# Varying a minibinder against a GNAT family acetyltransferase

The target was a GNAT family acetyltransferase from Lysinibacillus.

Target sequence: MVINMKRITCDFSDDLINFDEISLRLATKEDQAVLYRIFEESRMELSFIEGENVRKSIVQQQYELDNVQTKKMFPRAEKIIVQYKGKPIGRYTIDKTNINYRLIWIGFLHTWRSKGIGKYIIQSMMKEATHYLKGMELEVAKFNIAAYQLYKKLGFKIVMDKEATFEMYWRK

Starting minibinder: MKYTDEELAKEAKKLVKKYFKKGDKGKAVSLVYTIFKSLVAVGVPLEEAEKSGIKAIKELNKQ

Backbone model:
Amino acid sequence: MVINMKRITCDFSDDLINFDEISLRLATKEDQAVLYRIFEESRMELSFIEGENVRKSIVQQQYELDNVQTKKMFPRAEKIIVQYKGKPIGRYTIDKTNINYRLIWIGFLHTWRSKGIGKYIIQSMMKEATHYLKGMELEVAKFNIAAYQLYKKLGFKIVMDKEATFEMYWRK
Amino acid sequence: MKYTDEELAKEAKKLVKKYFKKGDKGKAVSLVYTIFKSLVAVGVPLEEAEKSGIKAIKELNKQ
Repeated sequence: MVINMKRITCDFSDDLINFDEISLRLATKEDQAVLYRIFEESRMELSFIEGENVRKSIVQQQYELDNVQTKKMFPRAEKIIVQYKGKPIGRYTIDKTNINYRLIWIGFLHTWRSKGIGKYIIQSMMKEATHYLKGMELEVAKFNIAAYQLYKKLGFKIVMDKEATFEMYWRK
Repeated sequence: MKYTDEELAKEAKKLVKKYFKKGDKGKAVSLVYTIFKSLVAVGVPLEEAEKSGIKAIKELNKQ
């Protein structure tokens, strides 16, 4: 999970979430626009690029590269649209086919962050993985303090301290 | 031009050492490294990526 440090507004922080209104579905080709928007809003490091046209071009290239690389590395991963009252608000990518569930990516539109939705989704996957006698693993950027602290609170432990990221693991 | 993760991390550490004043150095290195890796992956020369890295460090210094 990535927090976009230049896109935060105060106006959206107070709404209570009814988690019964969250629904999940497989992404389709018709979701490309919202998937791109979610990806673009997650690219905090790109806010430092000068020139709007240059930045847009780089984001588009990275979106395409991310899709190709994810398919190559995790061909059985599922891309899931998170909806609230039927409206797409976020997405996660998860591979359930190995010894552990691998959370490859999770992100939400800026206005839907910090409302407990990400925590809810991750806890749901932890419960499902446990049902199938699996743990969970993920990689988080060290600069993404909020995501790291969330995973730590949920009981994930660092199993590898890499140059810019942590590999983390959880099992019940 | 391809760079290894180790080369990008080394260059990120150099940039942070030069421009970062104080605070969470690990966070600064992680952010700069992520900028380098993201931009180099789509063919941006490292010299140009360093400009974005410097801006990121200067923003962290304001915090």

Every structure and every effect on binding described here was predicted by computer rather than measured.

## Helices 1 and 2

The first design made the mutation V42I in the binder's helix 2, where valine rested against target Q61 and Q62. It was predicted to bind worse than the starting design, which remained the current lead. The variant could not be placed reliably on the target. Isoleucine is only one carbon larger than valine, so space here may have been tight.

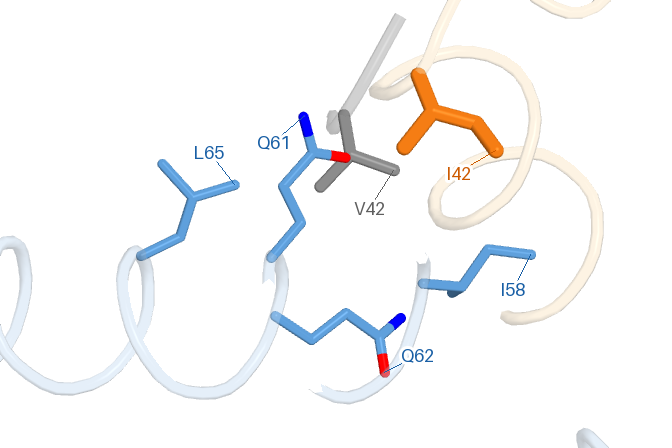
V42I beside target I58, Q61, Q62 and L65, with the old side chain in gray, the new one in orange and target residues in blue. Each close-up shows one of several predicted models, with close polar atoms joined by dashes; the text counts only contacts that most of the models share.

S30Y+T34R enlarged two small residues on the same helix. S30 hydrogen-bonded to the backbone of target K142, F143 and A164, while T34 touched target E45 and F143. The pair was predicted to be damaging, and no dependable binding arrangement emerged. A serine so close to the target's backbone probably left little room for a ring, although the arginine may also have contributed.

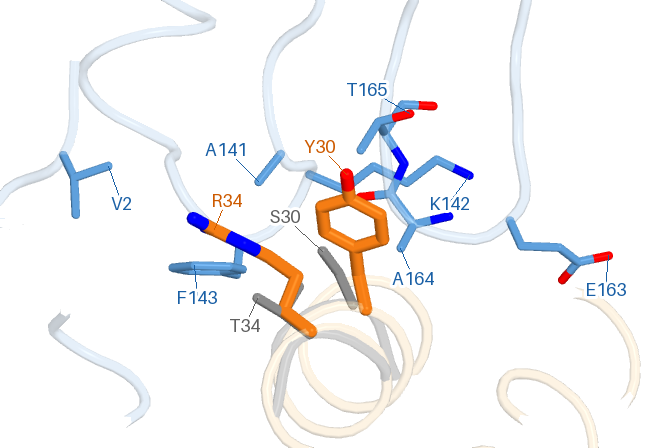
S30Y+T34R laid onto the earlier design's pose, near target K142, F143, E163 and A164.

Next came K13R+L39I. On helix 1, K13 formed a salt bridge with target E163, and on helix 2, L39 lay against target I49 and I58. This design was predicted to bind better and became the current lead. R13 kept the salt bridge, I39 retained only the I49 contact, and binder S38 began packing against target Q62. The different branching at position 39 may have let the helix settle, but neither mutation was tested alone.

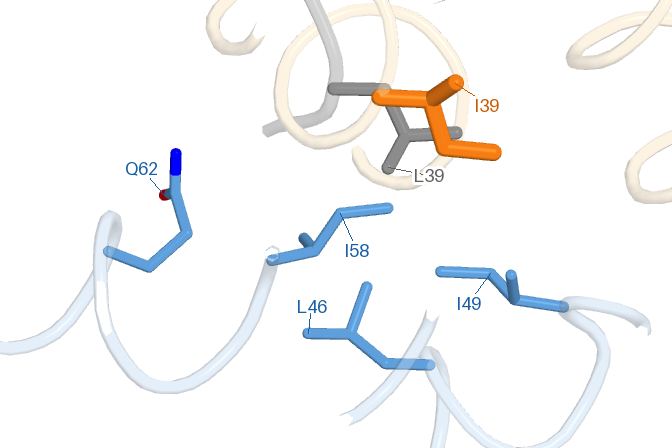
L39I among target L46, I49, I58 and Q62.

## Helix 3 and the C-terminus

Q63H changed the binder's terminal residue, which had no consistent contact with the target. The mutation was predicted to be tolerated, with binding about the same, and was not kept. Histidine found no lasting partner either, which probably explained why the swap mattered so little.

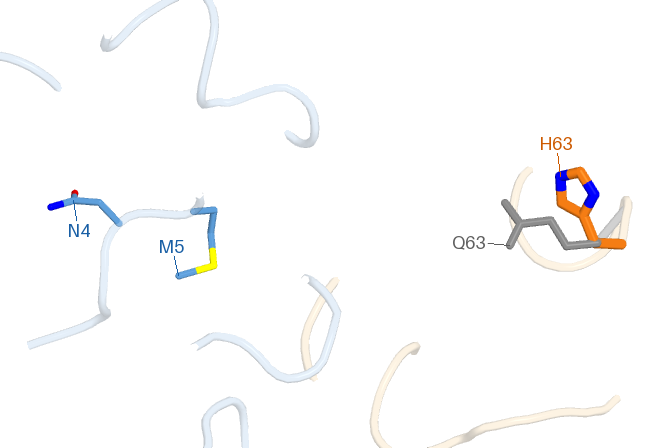
Q63H with target N4 and M5.

K55L replaced a helix 3 lysine that leaned on target F48 and formed a salt bridge with target E50. It was predicted to bind far worse than the current lead. Leucine only grazed those residues, and binder S38 stopped packing against target Q62. Lysine likely suited this spot because its long hydrocarbon stem could meet the ring while its positive tip reached the glutamate. Leucine has neither that length nor the charge.

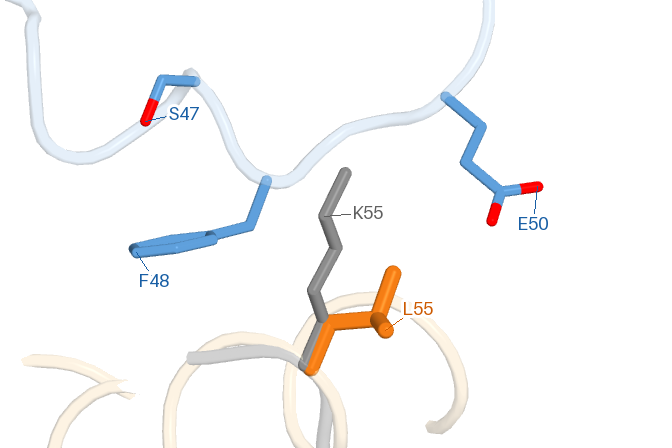
K55L next to target S47, F48 and E50.

One helical turn along, E59Y replaced a glutamate that also lay against target F48. The change was predicted to be advantageous and joined the current lead. Tyrosine kept that contact, and helix 2 added packing between L31 and target F48, I35 and target I49, and S38 and target I58. In exchange, I35 left target E45, and S38 lost its hydrogen bond to target R43 and its packing against target Q62. An aromatic ring was plausibly a better neighbor for phenylalanine than a carboxylate, which prefers water.

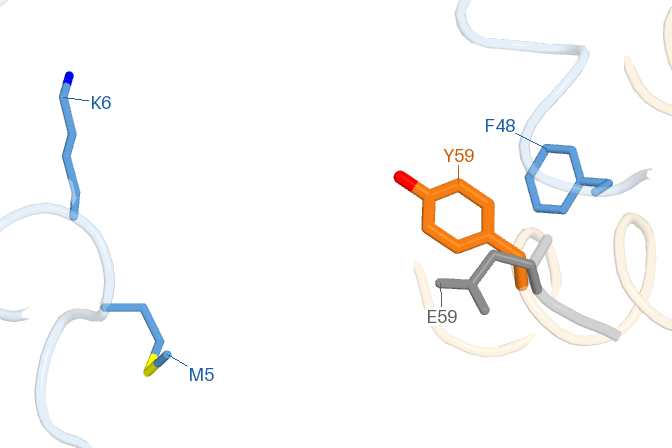
E59Y with target F48, M5 and K6.

## Along the face of helix 2

K27V+I39S shortened two side chains. K27 had rested on target F143 and I145, and I39 on target I49. The design was predicted to bind better, so both mutations were carried forward. V27 kept the lysine's partners, whereas S39 only brushed target I49 and I58. Binder I35 regained target E45, S38 traded a hydrogen bond to target Q62 for one to E45, and the salt bridge from K55 to target E50 firmed up. Valine may have suited the nonpolar patch better than lysine, though the gain belonged to the pair.

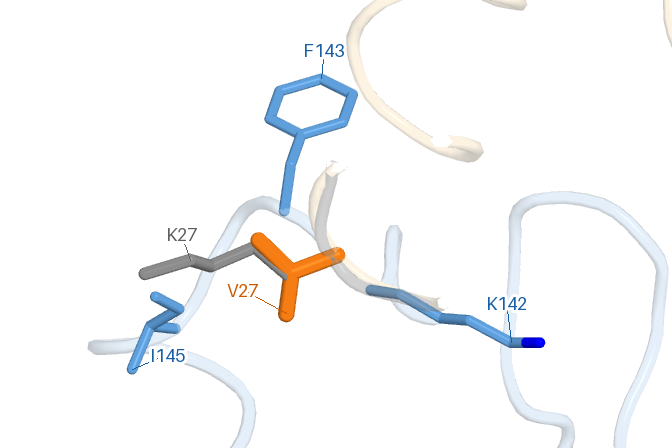
K27V beside target K142, F143 and I145.

S38W+K55H altered two polar positions. S38 hydrogen-bonded to target R43 and E45 and touched target I58, while K55 spanned target F48 and E50. Together the mutations were predicted to be damaging. W38 packed against target R43, Q62 and D66 without the serine's hydrogen bonds. H55 hydrogen-bonded to E50 and the F48 backbone, but the salt bridge was gone. Nearby packing was rearranged too, with binder V42 leaving target S57 and I58. The new contacts apparently did not repay those they displaced.

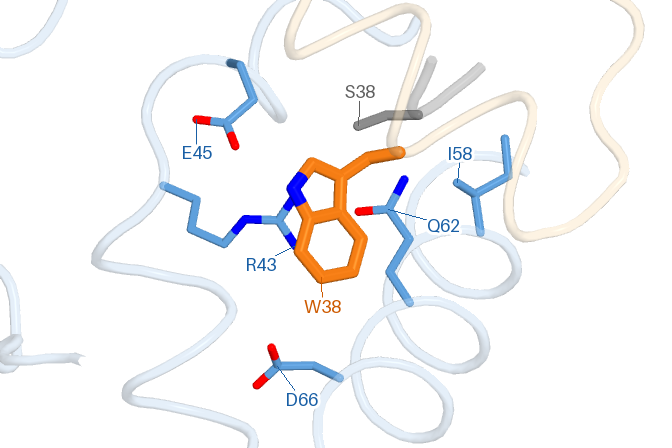
S38W surrounded by target R43, E45, I58, Q62 and D66.

T34F+I35D changed adjacent residues in the middle of the helix. T34 touched target E45 and F143, and I35 sat against target E45, F48 and I49. This design was predicted to bind much worse. The binder shifted, with F34 lying against target A141, F143, A164 and T165, and D35 making no stable contact. Putting a negative charge beside a glutamate and two hydrophobic residues was a likely cost, but the bulky phenylalanine could also have driven the movement.

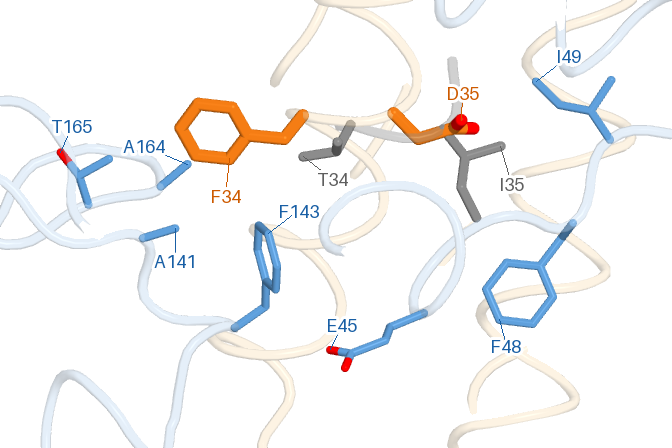
T34F+I35D with target E45, F48, I49, A141, F143, A164 and T165.

Y33F removed the hydroxyl from a tyrosine that rested on target A164. Predicted binding was essentially unchanged, and the current lead kept its tyrosine. Phenylalanine made the same contact, suggesting that the ring did the packing and the hydroxyl added little.

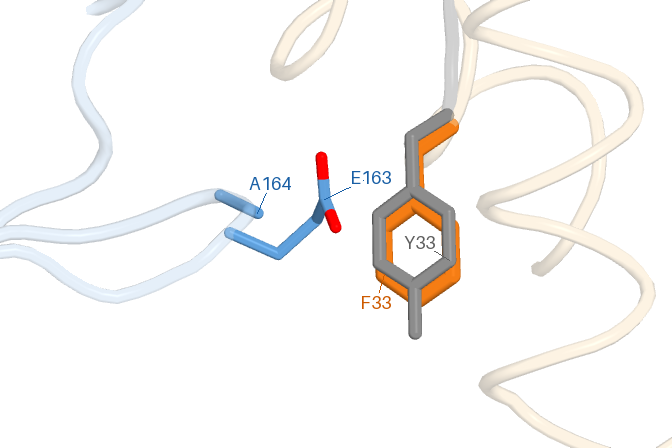
Y33F beside target E163 and A164.

## Toward the ends of helix 2

V27W+S30W placed two tryptophans near the start of the helix, where V27 met target F143 and I145, and S30 bonded to the backbone of target K142, F143 and A164. The combination was predicted to be severely damaging. It gave no trustworthy pose from which to read contacts. Two such large rings may simply have been too much to fit against the target's loops.

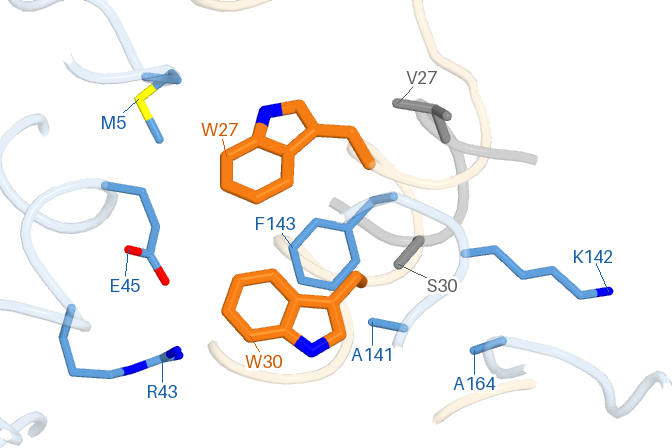
V27W+S30W with target residues including R43, E45, K142, F143 and A164.

V27K+V42L restored the original lysine in place of the valine on target F143 and I145, and enlarged V42, which by now touched target S57, I58 and Q61. The design was predicted to bind far worse. K27 kept the same partners, but L42 lost its packing against Q61. Although binder A41 gained a backbone hydrogen bond to Q61, L31 parted from target F48, and I35 and S38 lost their links to target E45. Changes at both ends may have unseated the middle of the helix.

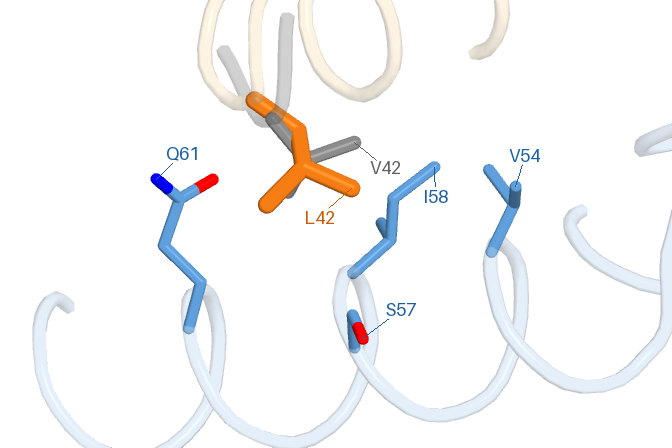
V42L, from V27K+V42L, near target V54, S57, I58 and Q61.

V42L+S52A paired the same replacement of V42 with a mutation in helix 3, where S52 hydrogen-bonded to the backbone of target F48 and touched target I49. This version was predicted to bind worse than the current lead. L42 kept all of the valine's partners, and A52 packed against F48 and I49 but had no hydroxyl for the hydrogen bond. Binder L31 again lost target F48, and S38 lost target E45 and I58. Either mutation could have been responsible, though every design that enlarged V42 had fared poorly.

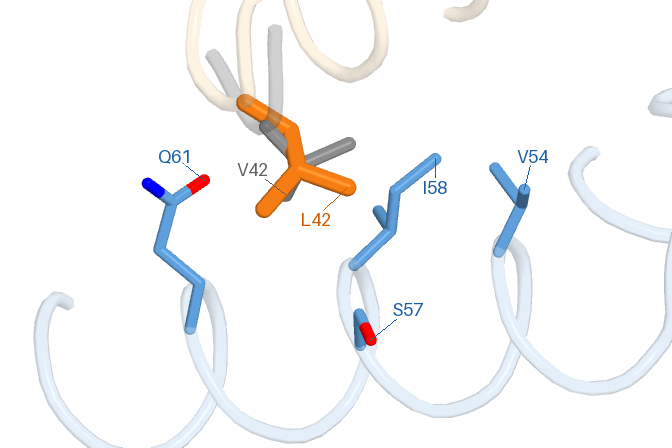
V42L, from V42L+S52A, near target V54, S57, I58 and Q61.

S30F changed only the serine that bonded to the backbone of target K142, F143 and A164. On its own, it was predicted to be highly damaging. Phenylalanine still touched F143 and A164, but the hydrogen bonds vanished, binder Y33 came off A164, and L31 came off target F48. This site seemed to need a small, polar side chain, a reading consistent with the earlier tyrosine and tryptophan designs.

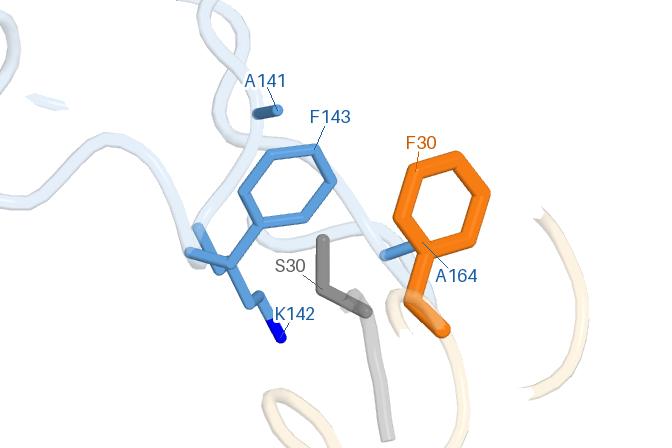
S30F against target A141, K142, F143 and A164.

## Around target F48 and F143

L31F+Y59K changed two neighbors of target F48. Y59 lay against that residue, and L31 contacted it along with target E45 and F143. The design was predicted to bind far worse. Both new side chains kept the same partners, and only the packing of binder K55 on F48 was lost, so the contacts did little to explain the size of the drop. Giving up the aromatic ring at position 59 may have been part of it.

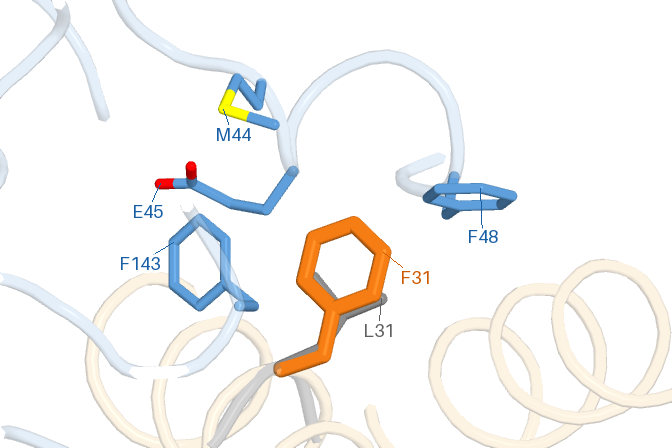
L31F among target M44, E45, F48 and F143.

L31F+A56Y combined that same leucine replacement with a tyrosine at A56, another residue resting on target F48. Predicted binding was much worse than for the current lead. The new rings preserved the old contacts, but binder I35 lost F48, and S38 lost its hydrogen bond to target E45. Crowding around F48 was a plausible cause. L31F was common to both designs, but was never tested alone.

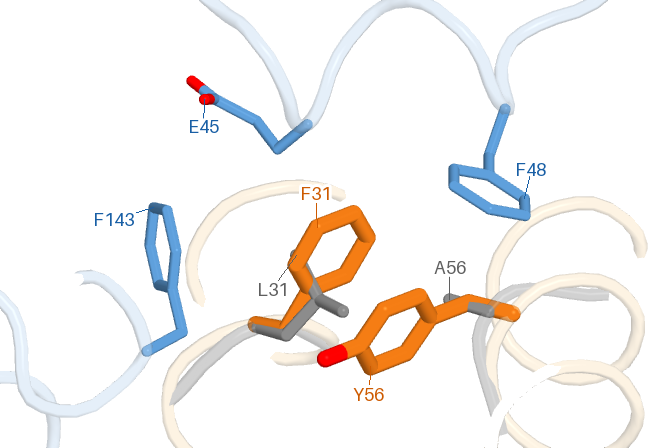
L31F+A56Y around target E45, F48 and F143.

V27D put an aspartate where valine touched target F143 and I145. The mutation was predicted to be strongly damaging, and D27 held no consistent contact with the target. Aspartate carries its charge close to the backbone and offers little nonpolar surface. That probably explained why it missed a patch that both valine and the long stem of lysine could pack against.

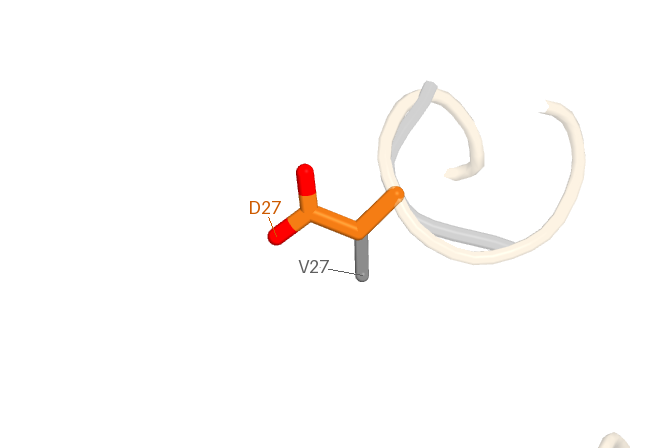
V27D with the old binder laid onto the new pose and no target residue near enough to draw.

I35M+Y59R replaced the isoleucine that met target E45, F48 and I49, together with the tyrosine on F48. It was predicted to bind worse. Methionine kept E45 and F48 but lost I49, arginine stayed on F48, and binder S38 no longer hydrogen-bonded to E45. Two flexible side chains may have fitted this surface less snugly than a branched one and a ring, though their separate effects were unknown.

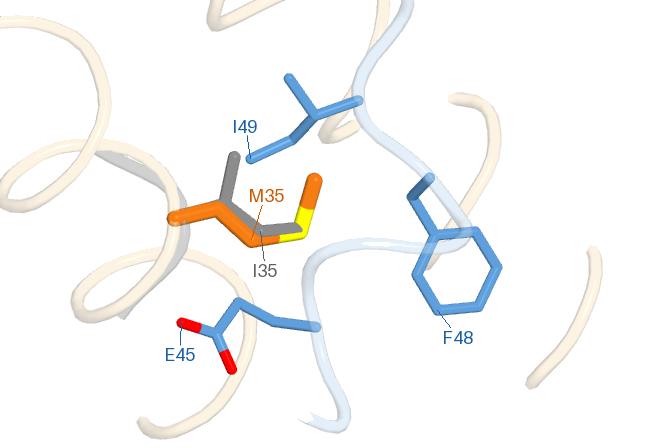
I35M beside target E45, F48 and I49.

## The whole interface

The best design overall was the one produced by K27V+I39S. Relative to the start it carried K13R+K27V+L39S+E59Y, and it was predicted to bind far better.

Final sequence: MKYTDEELAKEARKLVKKYFKKGDKGVAVSLVYTIFKSSVAVGVPLEEAEKSGIKAIKYLNKQ

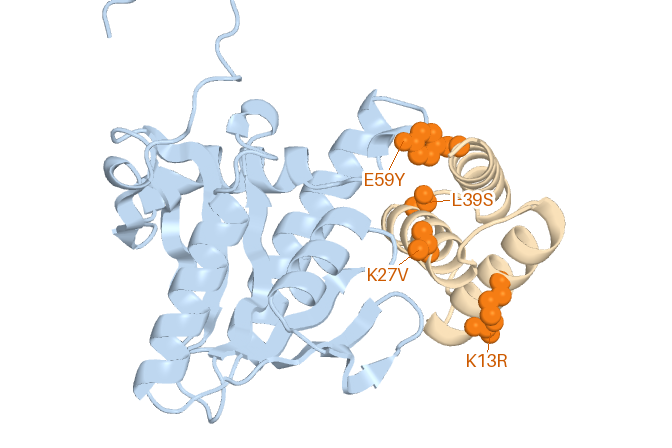
The final complex, with the target in pale blue, the binder in pale orange and side chains that differ from the start as orange spheres.

## What this target wants from a binder

The predictions favored a binder that surrounded target F48 with nonpolar surface from L31, I35, A56 and an aromatic residue at position 59. Polar contacts bordered that cluster, with S52 bonding to the F48 backbone and the long, positive K55 reaching target E50. Single mutations supported Y59 and K55 most directly.

Near target F143, they favored a compact hydrophobic residue at position 27 and a small hydrogen-bonding serine at 30, backed by T34 and either tyrosine or phenylalanine at 33. Farther along helix 2, the preferred arrangement had S38 bonding to target R43 and E45, and valine at 42 against target S57, I58 and Q61. R13 and S39 arrived in paired mutations and made no steady contact in the final complex, so their own value remained uncertain.

The predictions argued most clearly against a ring at position 30, aspartate at 27, a larger residue at 42 and trading the lysine at 55 for leucine. With less certainty, because the mutations came in pairs, they also disfavored a negative charge at 35 and extra bulk at 31, 34, 38 or 56.